The target is a STAS/SEC14 domain-containing protein from Comamonadaceae.

Target sequence: MFSVGISRASHLLLICTGAPRFNDFMALVDLAAALSRREGWTRILVDCVSVPATFDPDELVSIGQYAGATLGGTRVAIVVPDEKRYDATRSAANSAGGRLRYFTNHLDAAHWLM

Starting nanobody, numbered sequentially along the chain: EVQLQASGGGLVQPGGSLRLSCAASGITFSFYMMSWYRQAPGKQREVVATILRDGRTNYQDSVEGRFTISRDMAKNTVYLQMNSLKPEDTAVYFCNAQDVGSSGKNYWGQGTQVTVSS

Predicted starting complex, target first:
């Protein structure tokens, strides 16, 4: 089961819990893009500390490419337990025109969004 | 079976124009995100232009205003009109189709060389 909490402060905060399927994460990207368009968010923090690493490498590249293409110049900070697992995702996102960075703690992510 | 055939590359002088074509088979464009990428020698492949499922377009900063991505749904073809070409636009250009409605799977065309000689 995969759940997303939404909080609105100086940036948009998406708090993810549970084990996503591939399409759950693609839907998360669509949600972030829709909120960015409708509400004008240019800075998004996605907290995935509690999300297990269950995707294979091809899926990670696909998620990254879609995120980069759909979110574009919006700054997206993603908090995960181990950022090195997402090097291919980050690379694909940035090659597709995105501005995504991975962090291992919330404070560093929030500072980068300032 | 999804197949992408890119064509239209060539040698052109600075300030010139080229139109790239990417003919697709085995897909319906309304379910796919279509992009043009380019790769110069010694550099990583980078997006140039994207057309989303709903028709919205995005461009790399260095080509915005000079390049236009478009699609012809009847011919199942994506185009990249490249105007005011510069030597730094020299690269192999690739079209990409991503199935964003289901699997997320990527399909890549063969590259077509664009050379802008100074």
């Amino acid at each position: 089961m995969f759940s997303v909490g939404i909080s609105r402060a100086s940036h948009l905060l998406l708090i993810c819990t549970g084990a996503p399927r591939f399409n759950d994460f693609m839907a998360l990207v669509d949600l972030a893009a829709a909120l960015s368009r409708r509400e004008g968010w240019t800075r998004i923090l996605v907290d995935c500390v509690s999300v297990p690493a269950t995707f294979d490498p091809d899926e990670l590249v696909s998620i990254g490419q879609y995120a980069g293409a759909t979110l574009g110049g919006t700054r997206v900070a993603i908090v995960v337990p181990d950022e090195k697992r997402y090097d291919a995702t980050r690379s694909a996102a940035n090659s597709a025109g995105g501005r995504l960075r991975y962090f291992t703690n919330h404070l560093d992510a929030a500072h980068w969004l300032m | 079976e999804v197949q992408l055939q890119a064509s239209g590359g060539g040698l052109v002088q600075p300030g010139g124009s080229l139109r790239l074509s990417c003919a697709a088979s085995g897909i319906t464009f309304s379910f796919y995100m279509m992009s043009w990428y380019r790769q110069a020698p010694g550099k990583q492949r980078e997006v140039v232009a994207t057309i989303l499922r709903d028709g919205r377009t995005n461009y790399q900063d260095s080509v915005e205003g000079r390049f236009t991505i478009s699609r012809d749904m009847a011919k199942n073809t994506v185009y990249l009109q490249m105007n005011s070409l510069k030597p730094e636009d020299t690269a192999v250009y690739f079209c990409n189709a991503q199935d964003v409605g289901s699997s997320g799977k990527n399909y890549w065309g063969q590259g077509t060389q664009v050379t802008v000689s100074s």

All structures and binding effects here are computed estimates that only experiments could confirm.

## Design 1

Binder S102, in CDR3, just grazes target F22 and N23. What does the extra methyl group of S102T do?

Prediction: Essentially no change. Threonine brushes the same residues, and the starting nanobody remains the current lead.

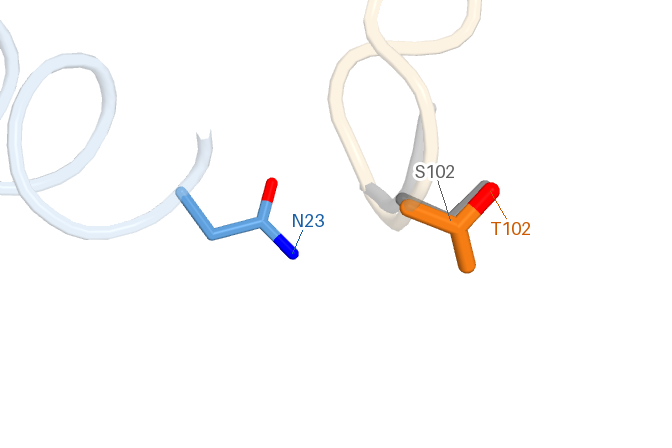
S102T beside target N23, with the old side chain gray, the new one orange and target residues blue. Here and below, any dashes link polar atoms that lie close in one sampled model; a bond that most other predictions lack is treated as absent in the text.

## Design 2

In CDR2, binder R56 rests against the like-charged target R37, while in CDR3 the backbone of G104 hydrogen-bonds to target S62. How does R56E+G104S fare?

Prediction: A large loss, with no reliable binding pose. Opposite charges should attract, but any such benefit fails to rescue this pair, and the two effects cannot be separated.

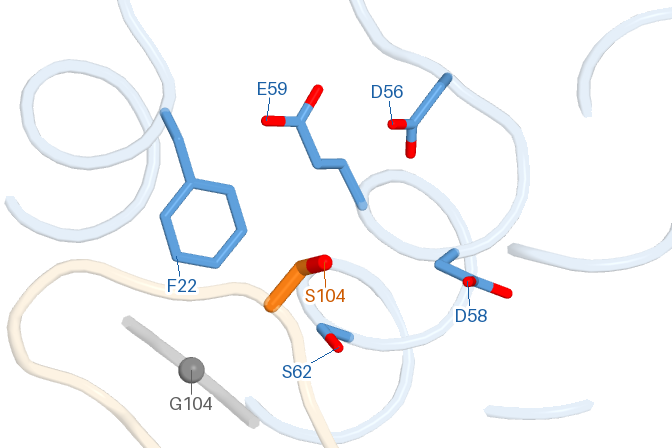
G104S with target F22, D56, D58, E59 and S62.

## Design 3

Binder N106, in CDR3, hydrogen-bonds to Q65 on a target helix. What happens with N106M?

Prediction: The loss is large, and the complex has no dependable arrangement. Methionine lacks asparagine's amide, so the bond to Q65 probably matters.

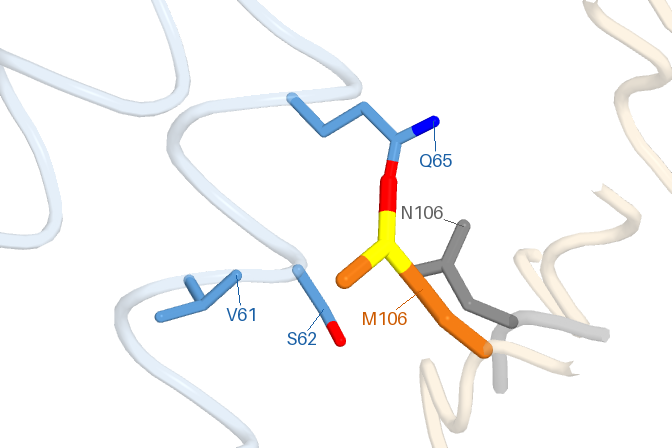
N106M with target V61, S62 and Q65.

## Design 4

Binder L52, in CDR2, lies at the edge of target A69 and T70. How does L52K compare?

Prediction: A large loss, leaving the pose uncertain. Leucine's faint contacts do not explain this, though a charge may be poorly accommodated beside these neutral residues.

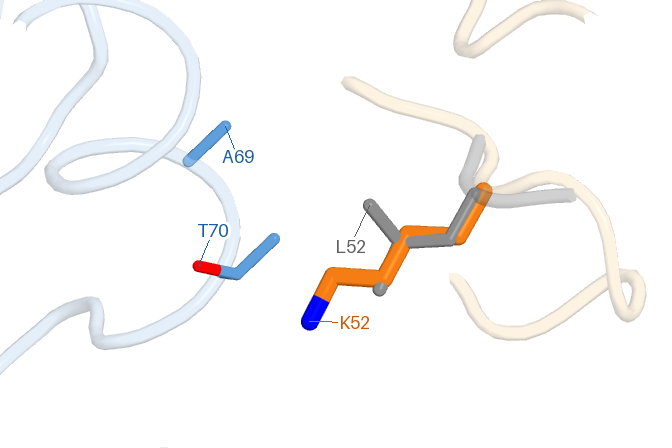
L52K laid onto the earlier pose, near target A69 and T70.

## Design 5

Binder L52 skims target A69 and T70, and S102 skims target F22 and N23. What follows from L52I+S102Q?

Prediction: This pair brings a large loss and no trustworthy pose. Such light contacts offer little explanation, and either substitution could be responsible.

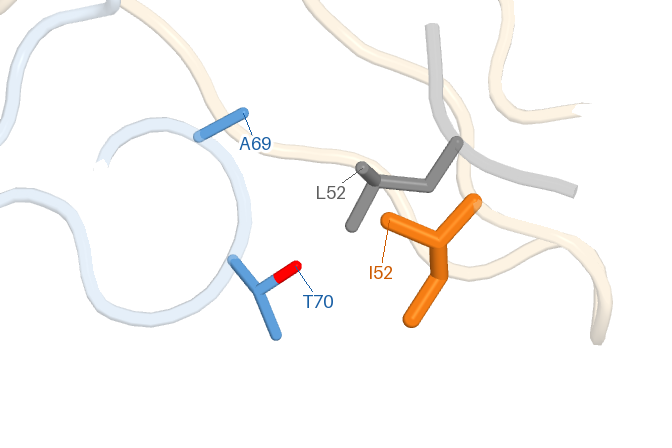
L52I with target A69 and T70.

## Design 6

Binder N58, in CDR2, hydrogen-bonds to the backbone of target A69. What is the effect of N58L?

Prediction: Another large loss, without a convincing pose. Leucine is close to asparagine in size but has no side-chain hydrogen-bond donor, which this spot seems to need.

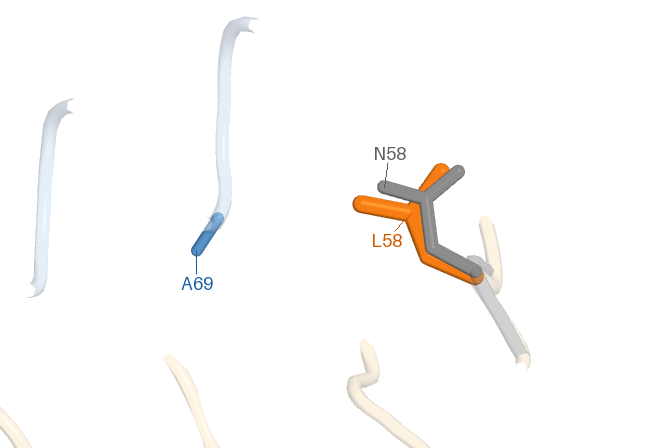
N58L laid onto the earlier pose, near target A69.

## Design 7

Binder S102 lightly touches target F22 and N23, and its neighbor S103 grazes F22. How does CDR3 respond to S102P+S103L?

Prediction: No clear pose emerges, and the loss is large. Proline restricts the backbone and leucine adds greasy bulk, so either might disturb the loop.

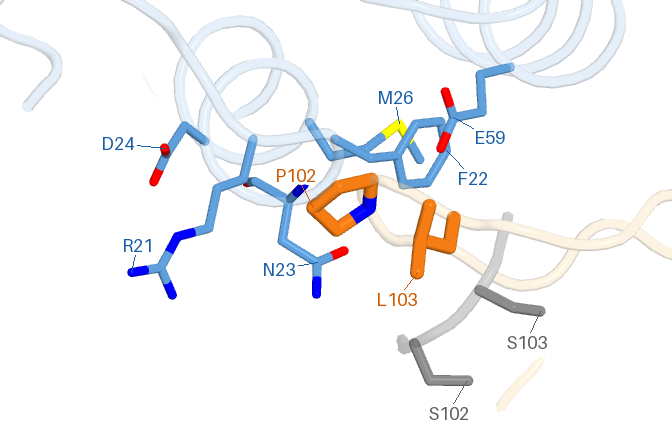
S102P+S103L laid onto the earlier pose, near target F22, N23 and M26.

## Design 8

Binder G104 bonds to target S62 through its backbone. What does G104T do on its own?

Prediction: It causes a large loss, with the binder's placement unresolved. Glycine permits backbone angles that other residues resist, and the loop may rely on that freedom.

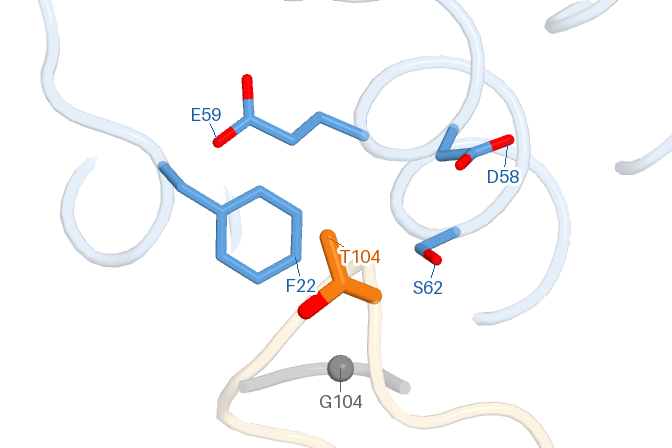
G104T laid onto the earlier pose, near target F22, D58, E59 and S62.

## Design 9

Binder N58 bonds to the backbone of target A69, while S102 brushes target F22 and N23. Where does N58R+S102G land?

Prediction: A gain, making this the current lead. Binder R58 hydrogen-bonds to the backbones of target G68 and A69 and lies against G72, while G102 keeps only glancing contacts. Arginine's long reach and hydrogen-bond donors plausibly suit this helix end, though the gain belongs to the pair.

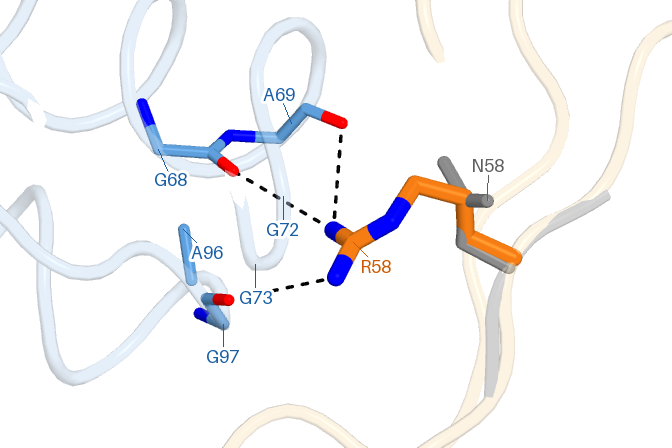
N58R with target G68, A69, G72 and G73.

## Design 10

In the current lead, binder L52 only just reaches target T70. What does L52Q change?

Prediction: This is a gain, and Q52 joins the current lead. Glutamine hydrogen-bonds to T70. A neutral amide on a long arm appears to suit the site, supplying a polar partner without lysine's charge.

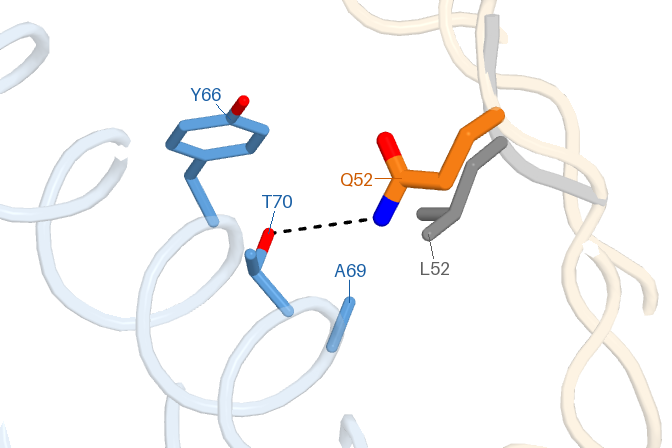
L52Q with target Y66, A69 and T70.

## Design 11

Binder Q98, in CDR3, hydrogen-bonds to target Q65 and the backbone of target S62. How does Q98L fare?

Prediction: A further gain, so L98 is carried forward. Leucine nestles against target S62, Q65 and Y66. Covering this helix face probably repays the lost hydrogen bonds, especially as binder N96 and N106 still bond to Q65.

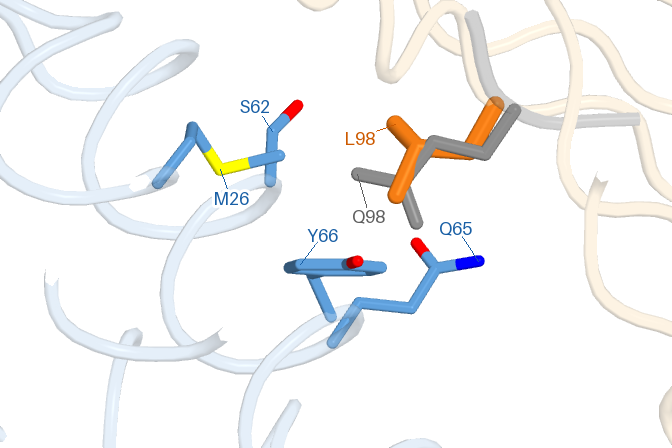
Q98L with target M26, S62, Q65 and Y66.

## Design 12

Binder Q52 hydrogen-bonds to target T70. What happens when Q52T puts a hydroxyl in place of the amide?

Prediction: The result is a loss. Binder T52 makes no lasting contact with the target, probably because it is too short to reach T70.

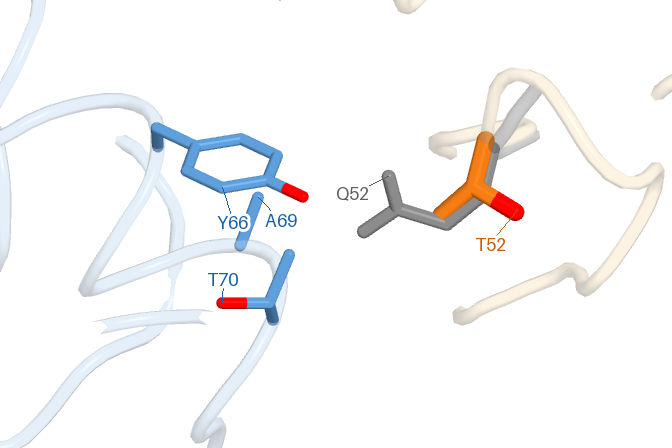
Q52T with target Y66, A69 and T70.

## Design 13

Binder T50, in CDR2, grazes target A69. In the current lead, R58 bonds to the backbones of target A69 and T70 and rests on G72. What comes of T50Y+R58D?

Prediction: A loss overall. Binder Y50 packs against A69 and bonds to its backbone, but D58 makes no stable contact. Aspartate cannot donate hydrogen bonds to backbone carbonyls, a likely cost that could mask any benefit from tyrosine.

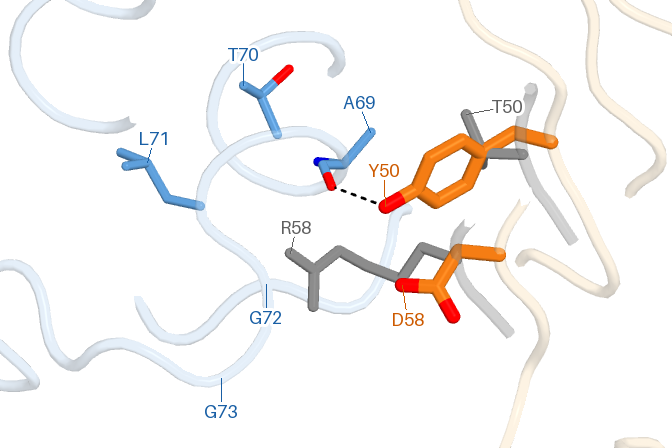
T50Y+R58D with target A69, T70, L71, G72 and G73.

## Design 14

Binder T50 sits lightly by target A69, and the G104 backbone bonds to target S62. How does T50M+G104T compare?

Prediction: The loss is large, and the nanobody adopts a different pose. Binder M50 now meets target M26, while T104 lies against target A88, S91 and A92, bonding to S91. Since G104T alone also gave a large predicted loss, it is the likelier cause.

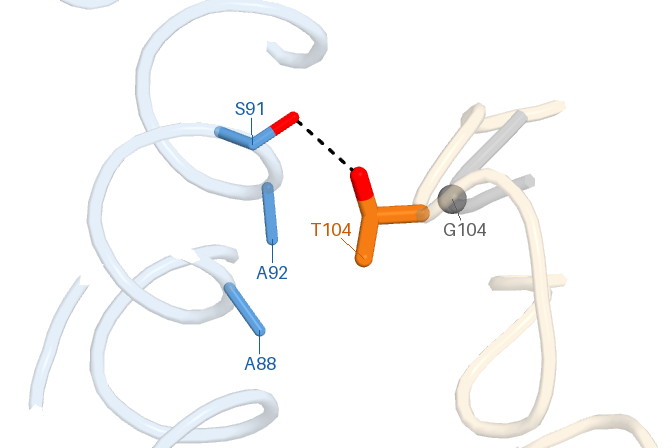
G104T near target A88, S91 and A92, with the old binder laid onto the new pose.

## Design 15

In CDR3, binder L98 covers target S62, Q65 and Y66, and V100 leans on target M26 and Y66. What does L98S+V100W do?

Prediction: A large loss, with no credible pose. Serine gives up leucine's packing surface and tryptophan may crowd the site, but neither is tested alone.

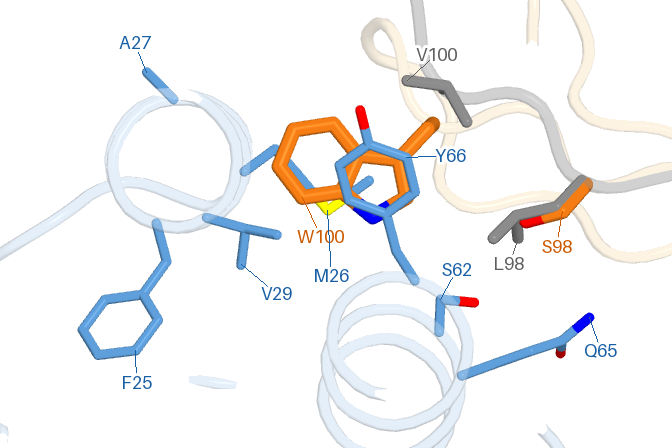
L98S+V100W laid onto the earlier pose, near target M26, S62, Q65 and Y66.

## Design 16

Binder R58 engages target A69, T70 and G72, while N106 hydrogen-bonds to target Q65. What is the effect of R58N+N106F?

Prediction: Together they produce a loss. Binder N58 scarcely reaches A69, and F106 settles against target D58 and V61. Binder N96 and L98 also lose their contacts with Q65, suggesting that the new packing cannot make up for loosening both sites.

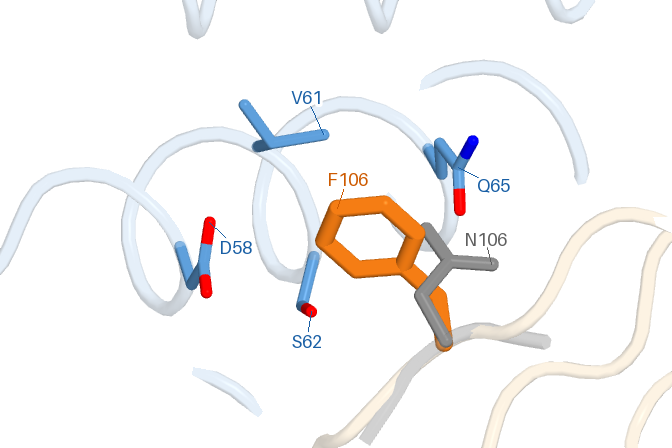
N106F with target D58, V61, S62 and Q65.

## Design 17

Binder G104 has no side chain and meets target S62 through a backbone hydrogen bond. How does G104W fare?

Prediction: A loss. Tryptophan keeps that bond, adds one to target N23 and packs against target F22, M26 and Y66. However, binder L98 loses touch with S62, and V100 with M26. The ring finds room, but apparently at the expense of the loop's fit.

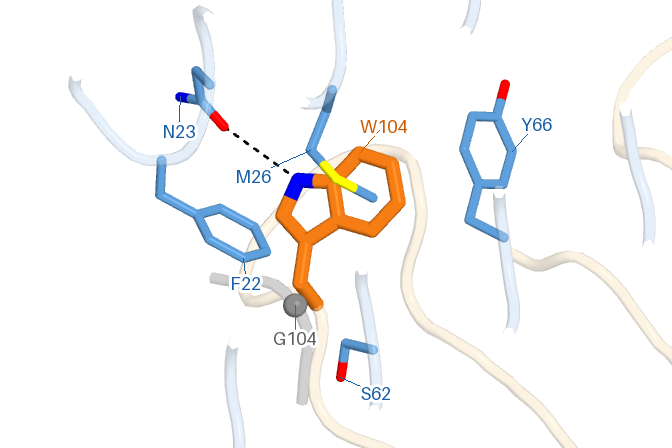
G104W with target F22, N23, M26, S62 and Y66.

## Design 18

Binder V100 rests on target M26 and Y66. What follows when V100A trims it back?

Prediction: Little difference, so the current lead stands. Alanine retains only the Y66 contact, while binder R53 gains a salt bridge to target D30 and a hydrogen bond to Y66. These may offset the lost packing.

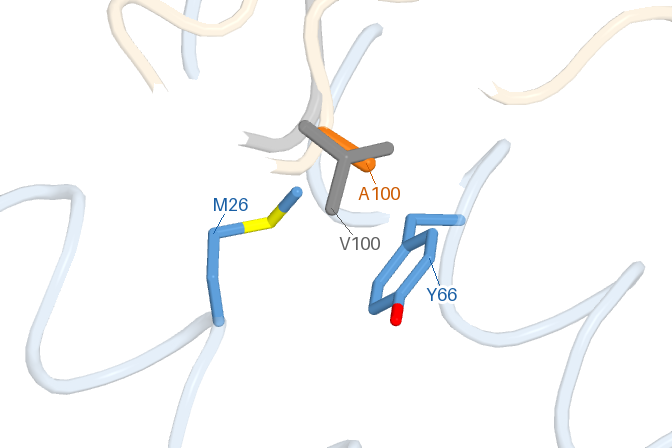
V100A with target M26 and Y66.

## Design 19

Binder T50 makes faint contact with target A69. What does T50V, exchanging a hydroxyl for a methyl, do?

Prediction: No appreciable change, and T50 stays. Valine sits more snugly against A69, but the added contact seems too small to matter.

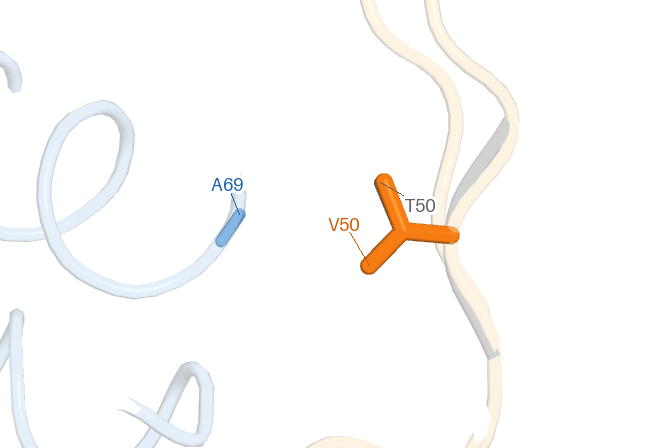
T50V with target A69.

## What the target wants

The best design overall is design 11, carrying L52Q+N58R+Q98L+S102G, with a large predicted gain over the start and a confidently modelled interface.

Final sequence: EVQLQASGGGLVQPGGSLRLSCAASGITFSFYMMSWYRQAPGKQREVVATIQRDGRTRYQDSVEGRFTISRDMAKNTVYLQMNSLKPEDTAVYFCNALDVGGSGKNYWGQGTQVTVSS

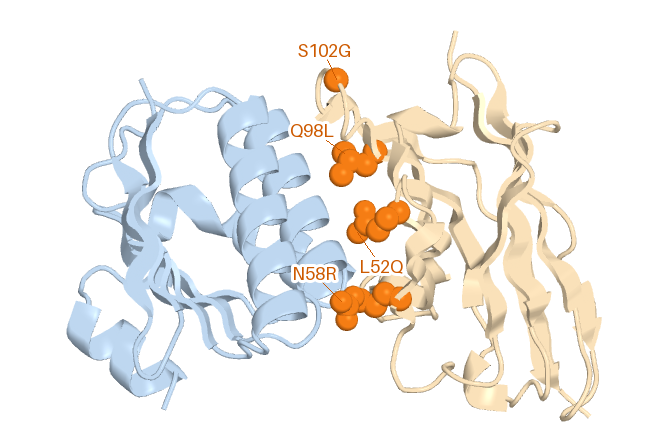
The whole final complex, with the target pale blue, the binder pale orange and the side chains that differ from the start as orange spheres.

The predictions favor a binder that follows the target helix from S62 to T70. In CDR2, they favor a long hydrogen-bond donor, arginine, at 58 for the backbone at the helix end, and a neutral glutamine at 52 to reach target T70. In CDR3, they favor leucine at 98 against target S62, Q65 and Y66, flanked by N96 and N106 bonding to Q65. Glycine is preferred at 104, while valine or alanine serves at 100, and threonine or valine at 50. Small residues are tolerated at 102.

Binder M33 also packs against target Y66 and A69, and framework residues Y37, R45 and V47 hold the target's S95 and A96 patch, though none of these is varied. Binder R56 remains beside target R37 despite their like charges.

The predictions argue against replacing binder G104, putting hydrophobic residues at 106, losing the hydrogen-bond donor at 58, or using lysine or threonine at 52. New contacts alone are a poor guide, because a substitution can make its own while undoing those of its neighbors.